Researcher: The target is a DNA-binding domain of the excisionase family from Ruegeria, possibly one domain of a longer protein. The binder is an antibody Fv, and both its chains are numbered straight through from their first residue.
Target sequence: MSAPIPTPNQSSDLSVKETCRELQVSPSTVWRWLGSGELSGYKTGRVTRIDRASIDAFKARNRIQPSEASDAA
Starting VH and VL: VH: QVQLVQSGAEVRKPGASTKVSCKASGYTFTTSVIHWVRQAPGQGLEWMGIIYPKTGKTTYAQKLQGRVTMTRDTSTSTVYMELSSLRSEDTAVYYCARSYFDPYRGPTSIAYWGQGTLVTVSS VL: QSVLTQPSSVSGTPGQRVTISCSGSSSNDDLDEMNWYQQLPGTAPKLLIYGNNKRASGVPDRFSGSKSGTSASLAISGLQSEDEADYYCAASLYSSPSWVFGGGTKLTVL

Co-folded model of the target and the binder:
């Protein structure tokens, strides 16, 4: 997916640092996932931003399915 | 028991190329990243680049862009660093080093170092 | 130019506490966690501190790290003659898949 730049505020797309914080991974991991296409983003000049949609899709692809036994709580 | 064993010392002429190998053992080759770091005599450590063995993707220090190539062979758990158009200032010990794998964050700190390979560039 | 600035040398006497500073370049949130390396003459660097303040396996607790804002510090308490070495700070960047090392600090034990 190409960059959704028209999102009107900067609070939805994340910097690499913010992505590391949200996903709790190292910068090396975020850059690896950008390289493999598991995350997508764009550059504005020298600044890299990761698409909110790709972060949400990443989380959706990697959700652990709740078991019915663990739902008994 | 992580080991990184590098190829032996080399002497090269200016304008030639050198290719240093680094064979990894004691861990799953694709779960971490490999860095190359060099150190000229009496000087500090200079980061040269990183290779992600799973994908083969690389990033090089800007100073070395166009002269350095890093590759890997997953079947032999070996990475290579090739530096071309050698100059006398490329005389250095070349280290490969592996990141510590944090089970939560993934690859982080450069932690496990090879023994170093001296490359001497002299006319 | 180095993004991480260290003093070129520090010295101390046995039993003393010494610190080695490491400063990021101006206004910069671009560095991930700080790491510290010890290098004895003729050997490969050895990881001492990672994650700003966590000791690597086998590192004595007289070595400690800290980071506040753009500055990091390595402290060595109970200084011993075997601590005479070069020390480097290093970090990965957020803005590119790159690492930087400081220029190094030679510690002399008098």
């Amino acid at each position: 997916m190409s960059a959704p730049i028209p999102t009107p505020n900067q609070s939805s797309d994340l910097s690499v640092k913010e992505t590391c914080r949200e996903l709790q991974v190292s910068p090396s991991t975020v850059w690896r996932w950008l390289g493999s296409g598991e995350l997508s983003g764009y550059k504005t000049g020298r600044v890299t931003r990761i698409d909110r949609a790709s972060i949400d899709a990443f989380k959706a692809r990697n959700r652990i399915q709740p078991s019915e036994a663990s739902d008994a709580a | 028991q992580v080991q990184l064993v590098q190829s032996g010392a080399e002497v090269r002429k200016p304008g030639a190329s050198t290719k240093v190998s680094c064979k990894a053992s004691g861990y799953t080759f694709t779960t971490s990243v490999i860095h190359w770091v060099r150190q000229a005599p009496g000087q500090g450590l200079e980061w040269m680049g990183i290779i992600y063995p799973k994908t083969g993707k690389t990033t090089y220090a800007q100073k070395l862009q166009g002269r350095v190539t890093m590759t890997r062979d997953t079947s032999t758990s070996t990475v290579y660093m090739e530096l071309s158009s050698l100059r006398s200032e490329d005389t250095a010990v070349y280290y490969c080093a592996r990141s510590y794998f944090d089970p939560y964050r993934g690859p982080t700190s450069i932690a496990y170092w090879g023994q170093g390979t001296l490359v001497t560039v002299s006319s | 130019q180095s993004v991480l600035t260290q003093p070129s040398s520090v010295s101390g006497t046995p039993g003393q506490r010494v610190t080695i500073s490491c400063s990021g370049s101006s206004s910069n949130d671009d560095l991930d966690e700080m790491n510290w390396y010890q290098q004895l003459p003729g050997t490969a660097p050895k990881l001492l501190i990672y994650g700003n303040n966590k000791r690597a396996s086998g590192v004595p607790d007289r070595f400690s790290g800290s980071k506040s804002g753009t500055s990091a510090s390595l402290a060595i308490s109970g200084l011993q003659s075997e601590d005479e070495a070069d020390y480097y700070c290093a970090a990965s960047l957020y803005s590119s898949p790159s690492w930087v090392f400081g220029g190094g600090t030679k510690l002399t034990v008098l």
Where is the site, and how are edits judged?

Modeller: The site spans target V16, K17 and C20 on one helix, the loop Q24 to S26, the helical stretch from P27 to S36, then G37 and E38. It mixes greasy and aromatic surface with basic R32 and acidic E38. Everything here is computed, not measured: complexes are predicted, and binding is judged from those models. Each edit is made on the template, the best design so far.

Researcher: The first step is VH Y104N with VL L93I. What do the old residues do?

Modeller: In CDR-H3, Y104 only grazes target Q24 and V25; in CDR-L3, L93 brushes P27 and W31. In silico the pair performs on a par with the template, which stays unchanged. N104 and I93 keep the same slight contacts, so little is probably at stake in either.

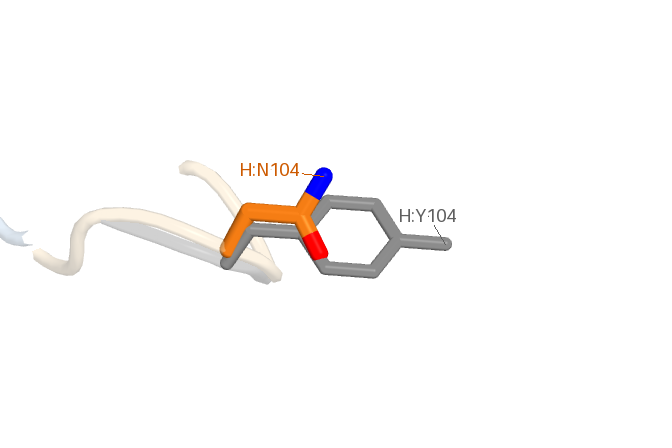
VH Y104N, with the old side chain gray and the new one orange; no target residue (blue) is close enough to be drawn. In every panel, a dashed line is a polar contact in that particular model; some don't hold up in repeat predictions, and the text doesn't count them.

Researcher: Next come VH S99D/Y104A, both in CDR-H3.

Modeller: S99 has no steady target contact, and Y104 has only its light touch on Q24 and V25. This version outperforms the template in silico, so both edits are carried forward. D99 now lies near target R32, where opposite charges plausibly help. A104 just reaches Q24, and R105 loses a backbone hydrogen bond to S26. The two edits' shares can't be separated.

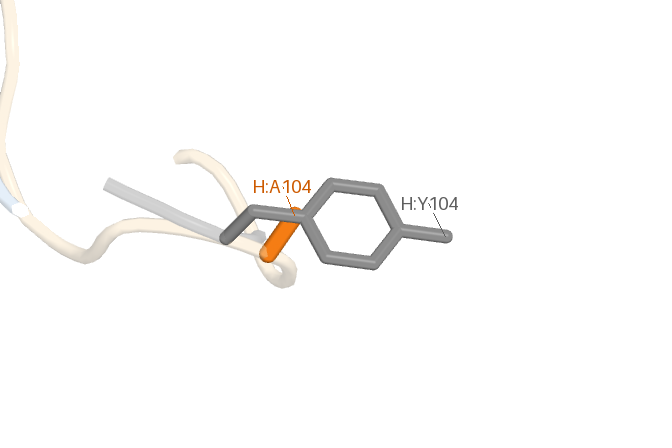
VH Y104A, with no target residue close enough to be drawn.

Researcher: What about VH R105E, a reversal of charge in CDR-H3?

Modeller: R105 lies against target V25. The edit underperforms the template in silico by a wide margin and is dropped. The model can't place E105 reliably; losing the arginine's contact is a likely but tentative reason.

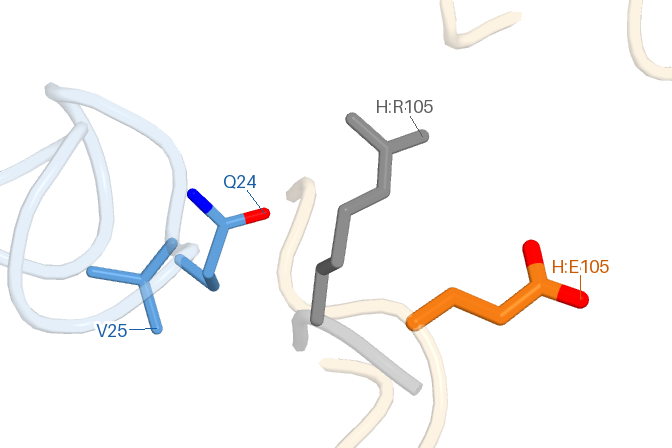
VH R105E beside target Q24 and V25.

Researcher: Then VL Y94W, one aromatic for another in CDR-L3?

Modeller: Y94 rests on target K17, C20 and P27, and its backbone hydrogen-bonds to W31. The tryptophan is predicted to bind worse, so the template stands. W94 keeps all those contacts. VH even gains some: Y52 against G35, a K54 salt bridge with E38, and a T55 hydrogen bond to the backbone of G35. Two backbone hydrogen bonds go, from VH P107 to S26 and from VL D29 to K17. Tryptophan's extra bulk may suit this spot less well.

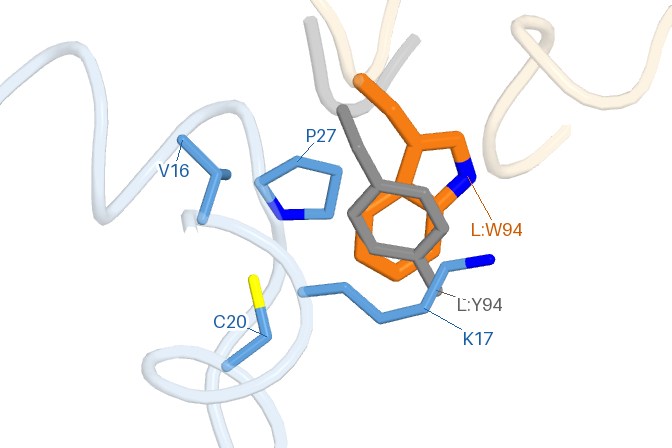
VL Y94W beside target V16, K17, C20 and P27.

Researcher: The next step pairs VH V33E in CDR-H1 with VL S96W in CDR-L3.

Modeller: V33 makes marginal contact with target R32, and S96 with W31. Together the edits underperform the template in silico and are not kept. Yet E33 forms a salt bridge with R32, and W96 grazes W31 and K43. The contacts don't explain the loss, nor which edit causes it.

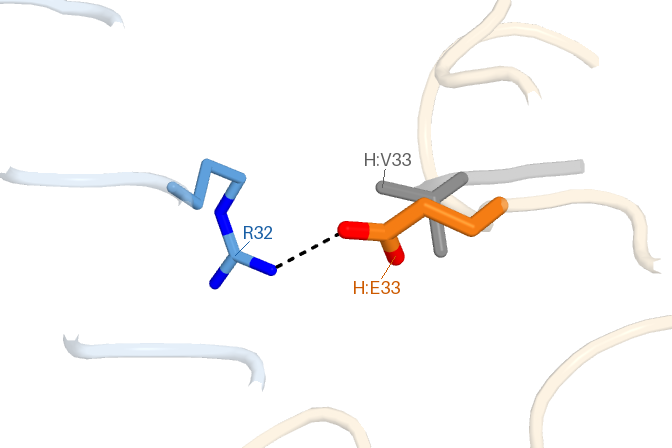
VH V33E beside target R32.

Researcher: And VH V33I/G106N?

Modeller: V33 touches R32 lightly, as G106 in CDR-H3 does T29. The pair is predicted to bind worse, and the template holds. I33 now sits firmly against R32 and N106 against V25, so added contact brings no predicted gain. Why is unclear.

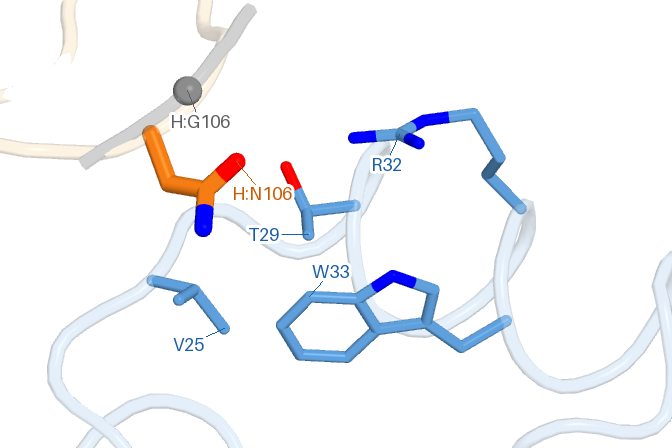
VH G106N beside target V25, T29, R32 and W33.

Researcher: VH R105Y comes with VL W99Y. What is there to begin with?

Modeller: R105 lies against V25, while W99 in CDR-L3 skims target S28. In silico the double edit falls far short of the template and is discarded. Neither tyrosine is placed with confidence. At 105, an acid and an aromatic have now both done badly, which fits a need for arginine, though W99Y may contribute here.

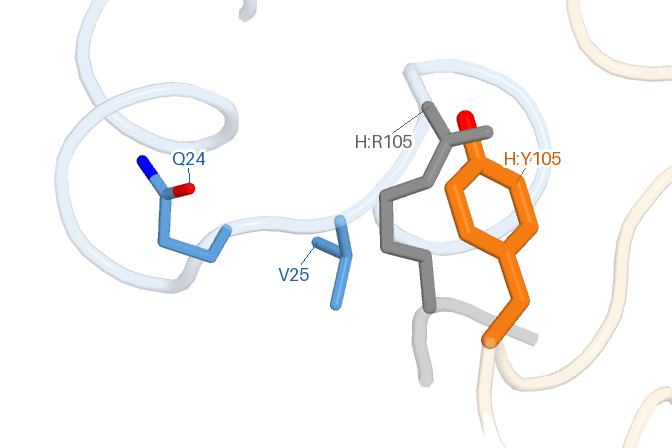
VH R105Y beside target Q24 and V25.

Researcher: Now VH D99P with VL L93I.

Modeller: D99 sits lightly by R32, and L93 brushes P27 and W31. The pair is predicted to bind much worse, so D99 and L93 stay. P99 has no steady target contact, I93 touches what L93 did, and VL S96 gains a backbone hydrogen bond to W31. L93I was part of a neutral pair earlier, so suspicion falls on losing the acid near R32.

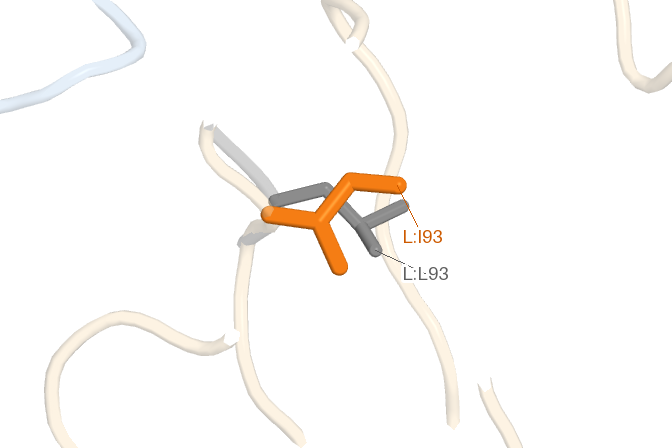
VL L93I, with no target residue close enough to be drawn.

Researcher: VH P107L is a single edit in CDR-H3. What does P107 do?

Modeller: It lies against R32, and its backbone hydrogen-bonds to S26. Leucine outperforms the template in silico and joins it. L107 itself only grazes S26 and T29, but the CDR-H2 contacts of Y52 and T55 with G35 and of K54 with E38 appear. They may help, but they also came with VL Y94W, which did worse, so they can't be the whole story.

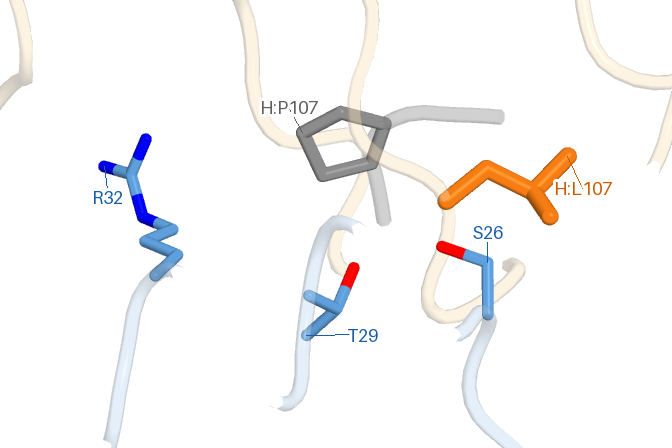
VH P107L beside target S26, T29 and R32.

Researcher: Next, VH F101D in CDR-H3 and VL S92T in CDR-L3.

Modeller: F101 covers target T29, R32 and W33; S92 lightly meets P27 and S28. The combination underperforms the template in silico and goes no further. D101 gains a salt bridge with R32 and T92 rests on S28, but VH T108 loses its backbone hydrogen bond to T29. Probably the new charge doesn't repay the lost aromatic surface.

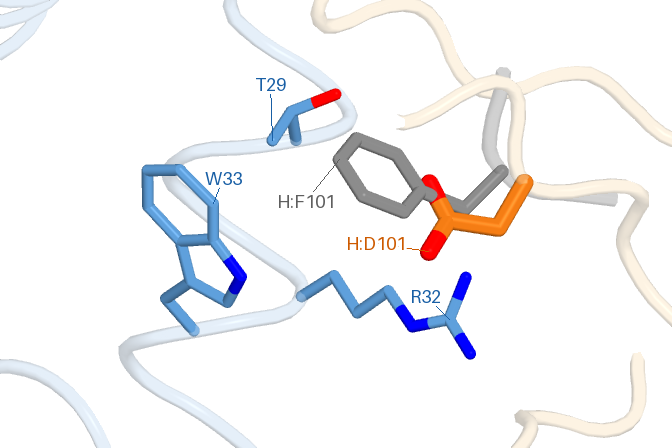
VH F101D beside target T29, R32 and W33.

Researcher: What of VH T31E/K57Y, in CDR-H1 and CDR-H2?

Modeller: The backbone of T31 hydrogen-bonds to R32, and K57 rests on G35. The predictions show no real difference, and the template is kept. E31 retains that bond, which doesn't rely on its side chain, while Y57 just grazes G35.

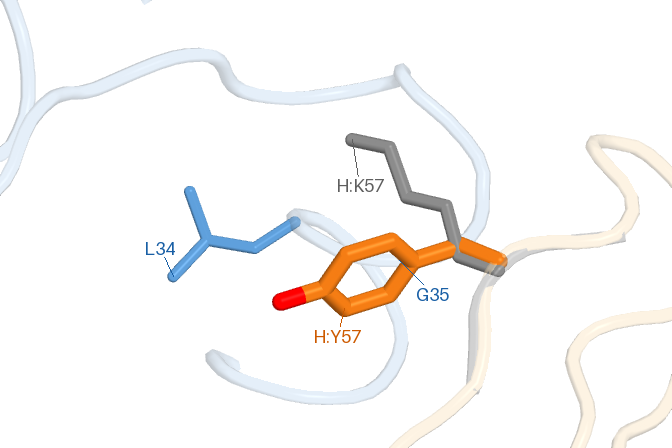
VH K57Y beside target L34 and G35.

Researcher: Then VH D99T/T108G, both in CDR-H3.

Modeller: In the current template D99 forms a salt bridge with R32. T108 lies against S28 and T29, with backbone hydrogen bonds to both and a side-chain one to T29. The double edit is predicted to bind far worse and is rejected. T99 has no steady contact, and G108 keeps only the backbone bond to S28. V33 now rests on R32, but T31's bond to R32, K54's salt bridge and F101's contact with T29 vanish. Losing the acid and the threonine side chain could each matter.

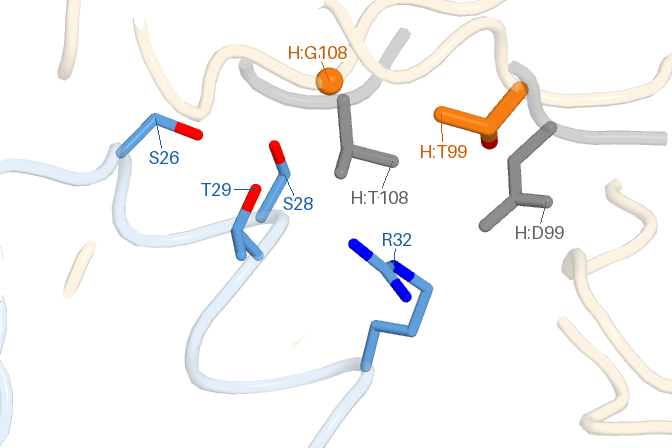
VH T108G and D99T beside target S26, S28, T29 and R32.

Researcher: And VH T108H with VL S95I?

Modeller: T108 has the contacts just described, and S95 in CDR-L3 slightly touches W31. In silico this pair trails the template badly, so neither edit stays. Neither new side chain is placed reliably. Histidine's greater size may not suit the spot, but S95I can't be cleared.

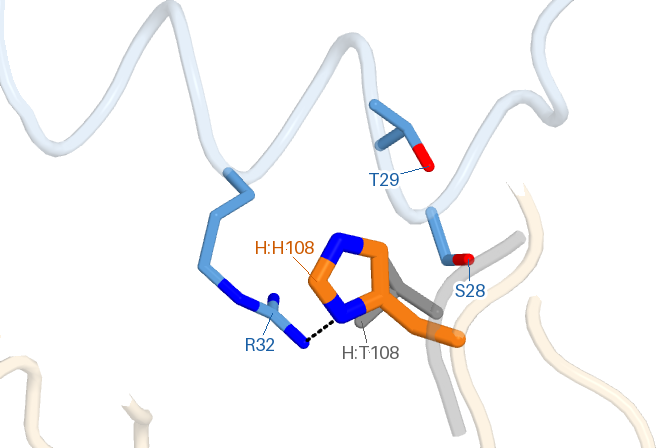
VH T108H beside target S28, T29 and R32.

Researcher: The next step joins VH G56D in CDR-H2 to VL W99T in CDR-L3.

Modeller: G56 has no steady target contact, and W99 merely skims S28. Together they outperform the template in silico, and both are carried forward. Neither D56 nor T99 contacts the target steadily. VL E33 gains a hydrogen bond to S26, while T108 loses its backbone bond to S28. These contacts don't clearly explain the gain or divide the credit.

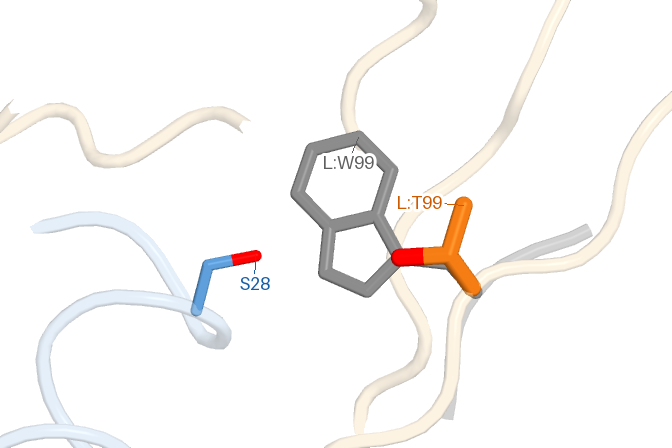
VL W99T beside target S28.

Researcher: What about VH T31D/A111G?

Modeller: T31 offers its backbone hydrogen bond to R32; A111, in CDR-H3, has no steady contact. The result is level with the template, which remains as it is. D31 keeps the bond and G111 adds nothing, though F101 loses its contact with T29.

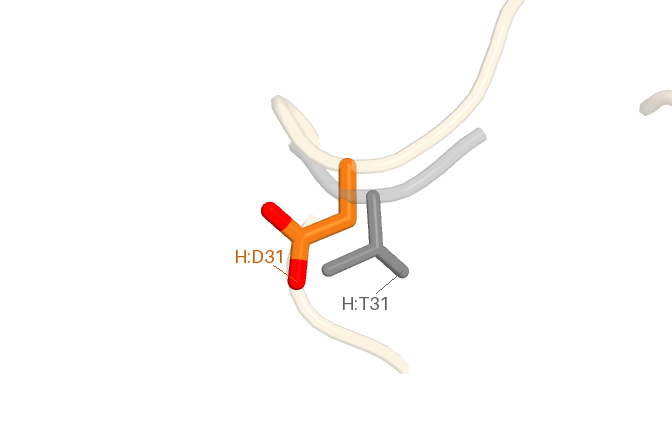
VH T31D, with no target residue close enough to be drawn.

Researcher: Which design is the overall best?

Modeller: It is the template after G56D and W99T: the start plus VH G56D/S99D/Y104A/P107L and VL W99T. It is predicted to bind far better than the start, with a confidently modelled interface.
Final VH and VL: VH: QVQLVQSGAEVRKPGASTKVSCKASGYTFTTSVIHWVRQAPGQGLEWMGIIYPKTDKTTYAQKLQGRVTMTRDTSTSTVYMELSSLRSEDTAVYYCARDYFDPARGLTSIAYWGQGTLVTVSS VL: QSVLTQPSSVSGTPGQRVTISCSGSSSNDDLDEMNWYQQLPGTAPKLLIYGNNKRASGVPDRFSGSKSGTSASLAISGLQSEDEADYYCAASLYSSPSTVFGGGTKLTVL

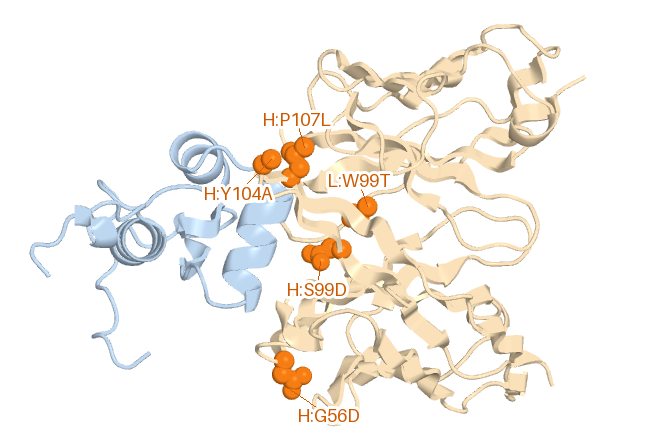
The whole final complex, with the target pale blue, the binder pale orange and the side chains that differ from the start as orange spheres.

Researcher: So what does this target want from a binder?

Modeller: The predictions favor an acid at VH 99 facing target R32; proline and threonine there both came with large losses, though each had a partner edit. They favor arginine at VH 105, an aromatic at VH 101 over T29, R32 and W33, and threonine at VH 108 by S28 and T29. Tyrosine at VL 94, against K17, C20 and P27, does better than tryptophan. In CDR-H2, Y52, K54 and T55 reach R32, G35 and E38 but are untested by edits.

Researcher: Where is there freedom, and what should be avoided?

Modeller: VH 31 tolerates acids, and VH 104 needs no aromatic. Leucine beats proline at VH 107. Avoid counting any new contact as a gain: a salt bridge to R32 from VH 33 or 101 came with worse predictions, both times in paired edits. Whether any of these designs really binds remains unknown.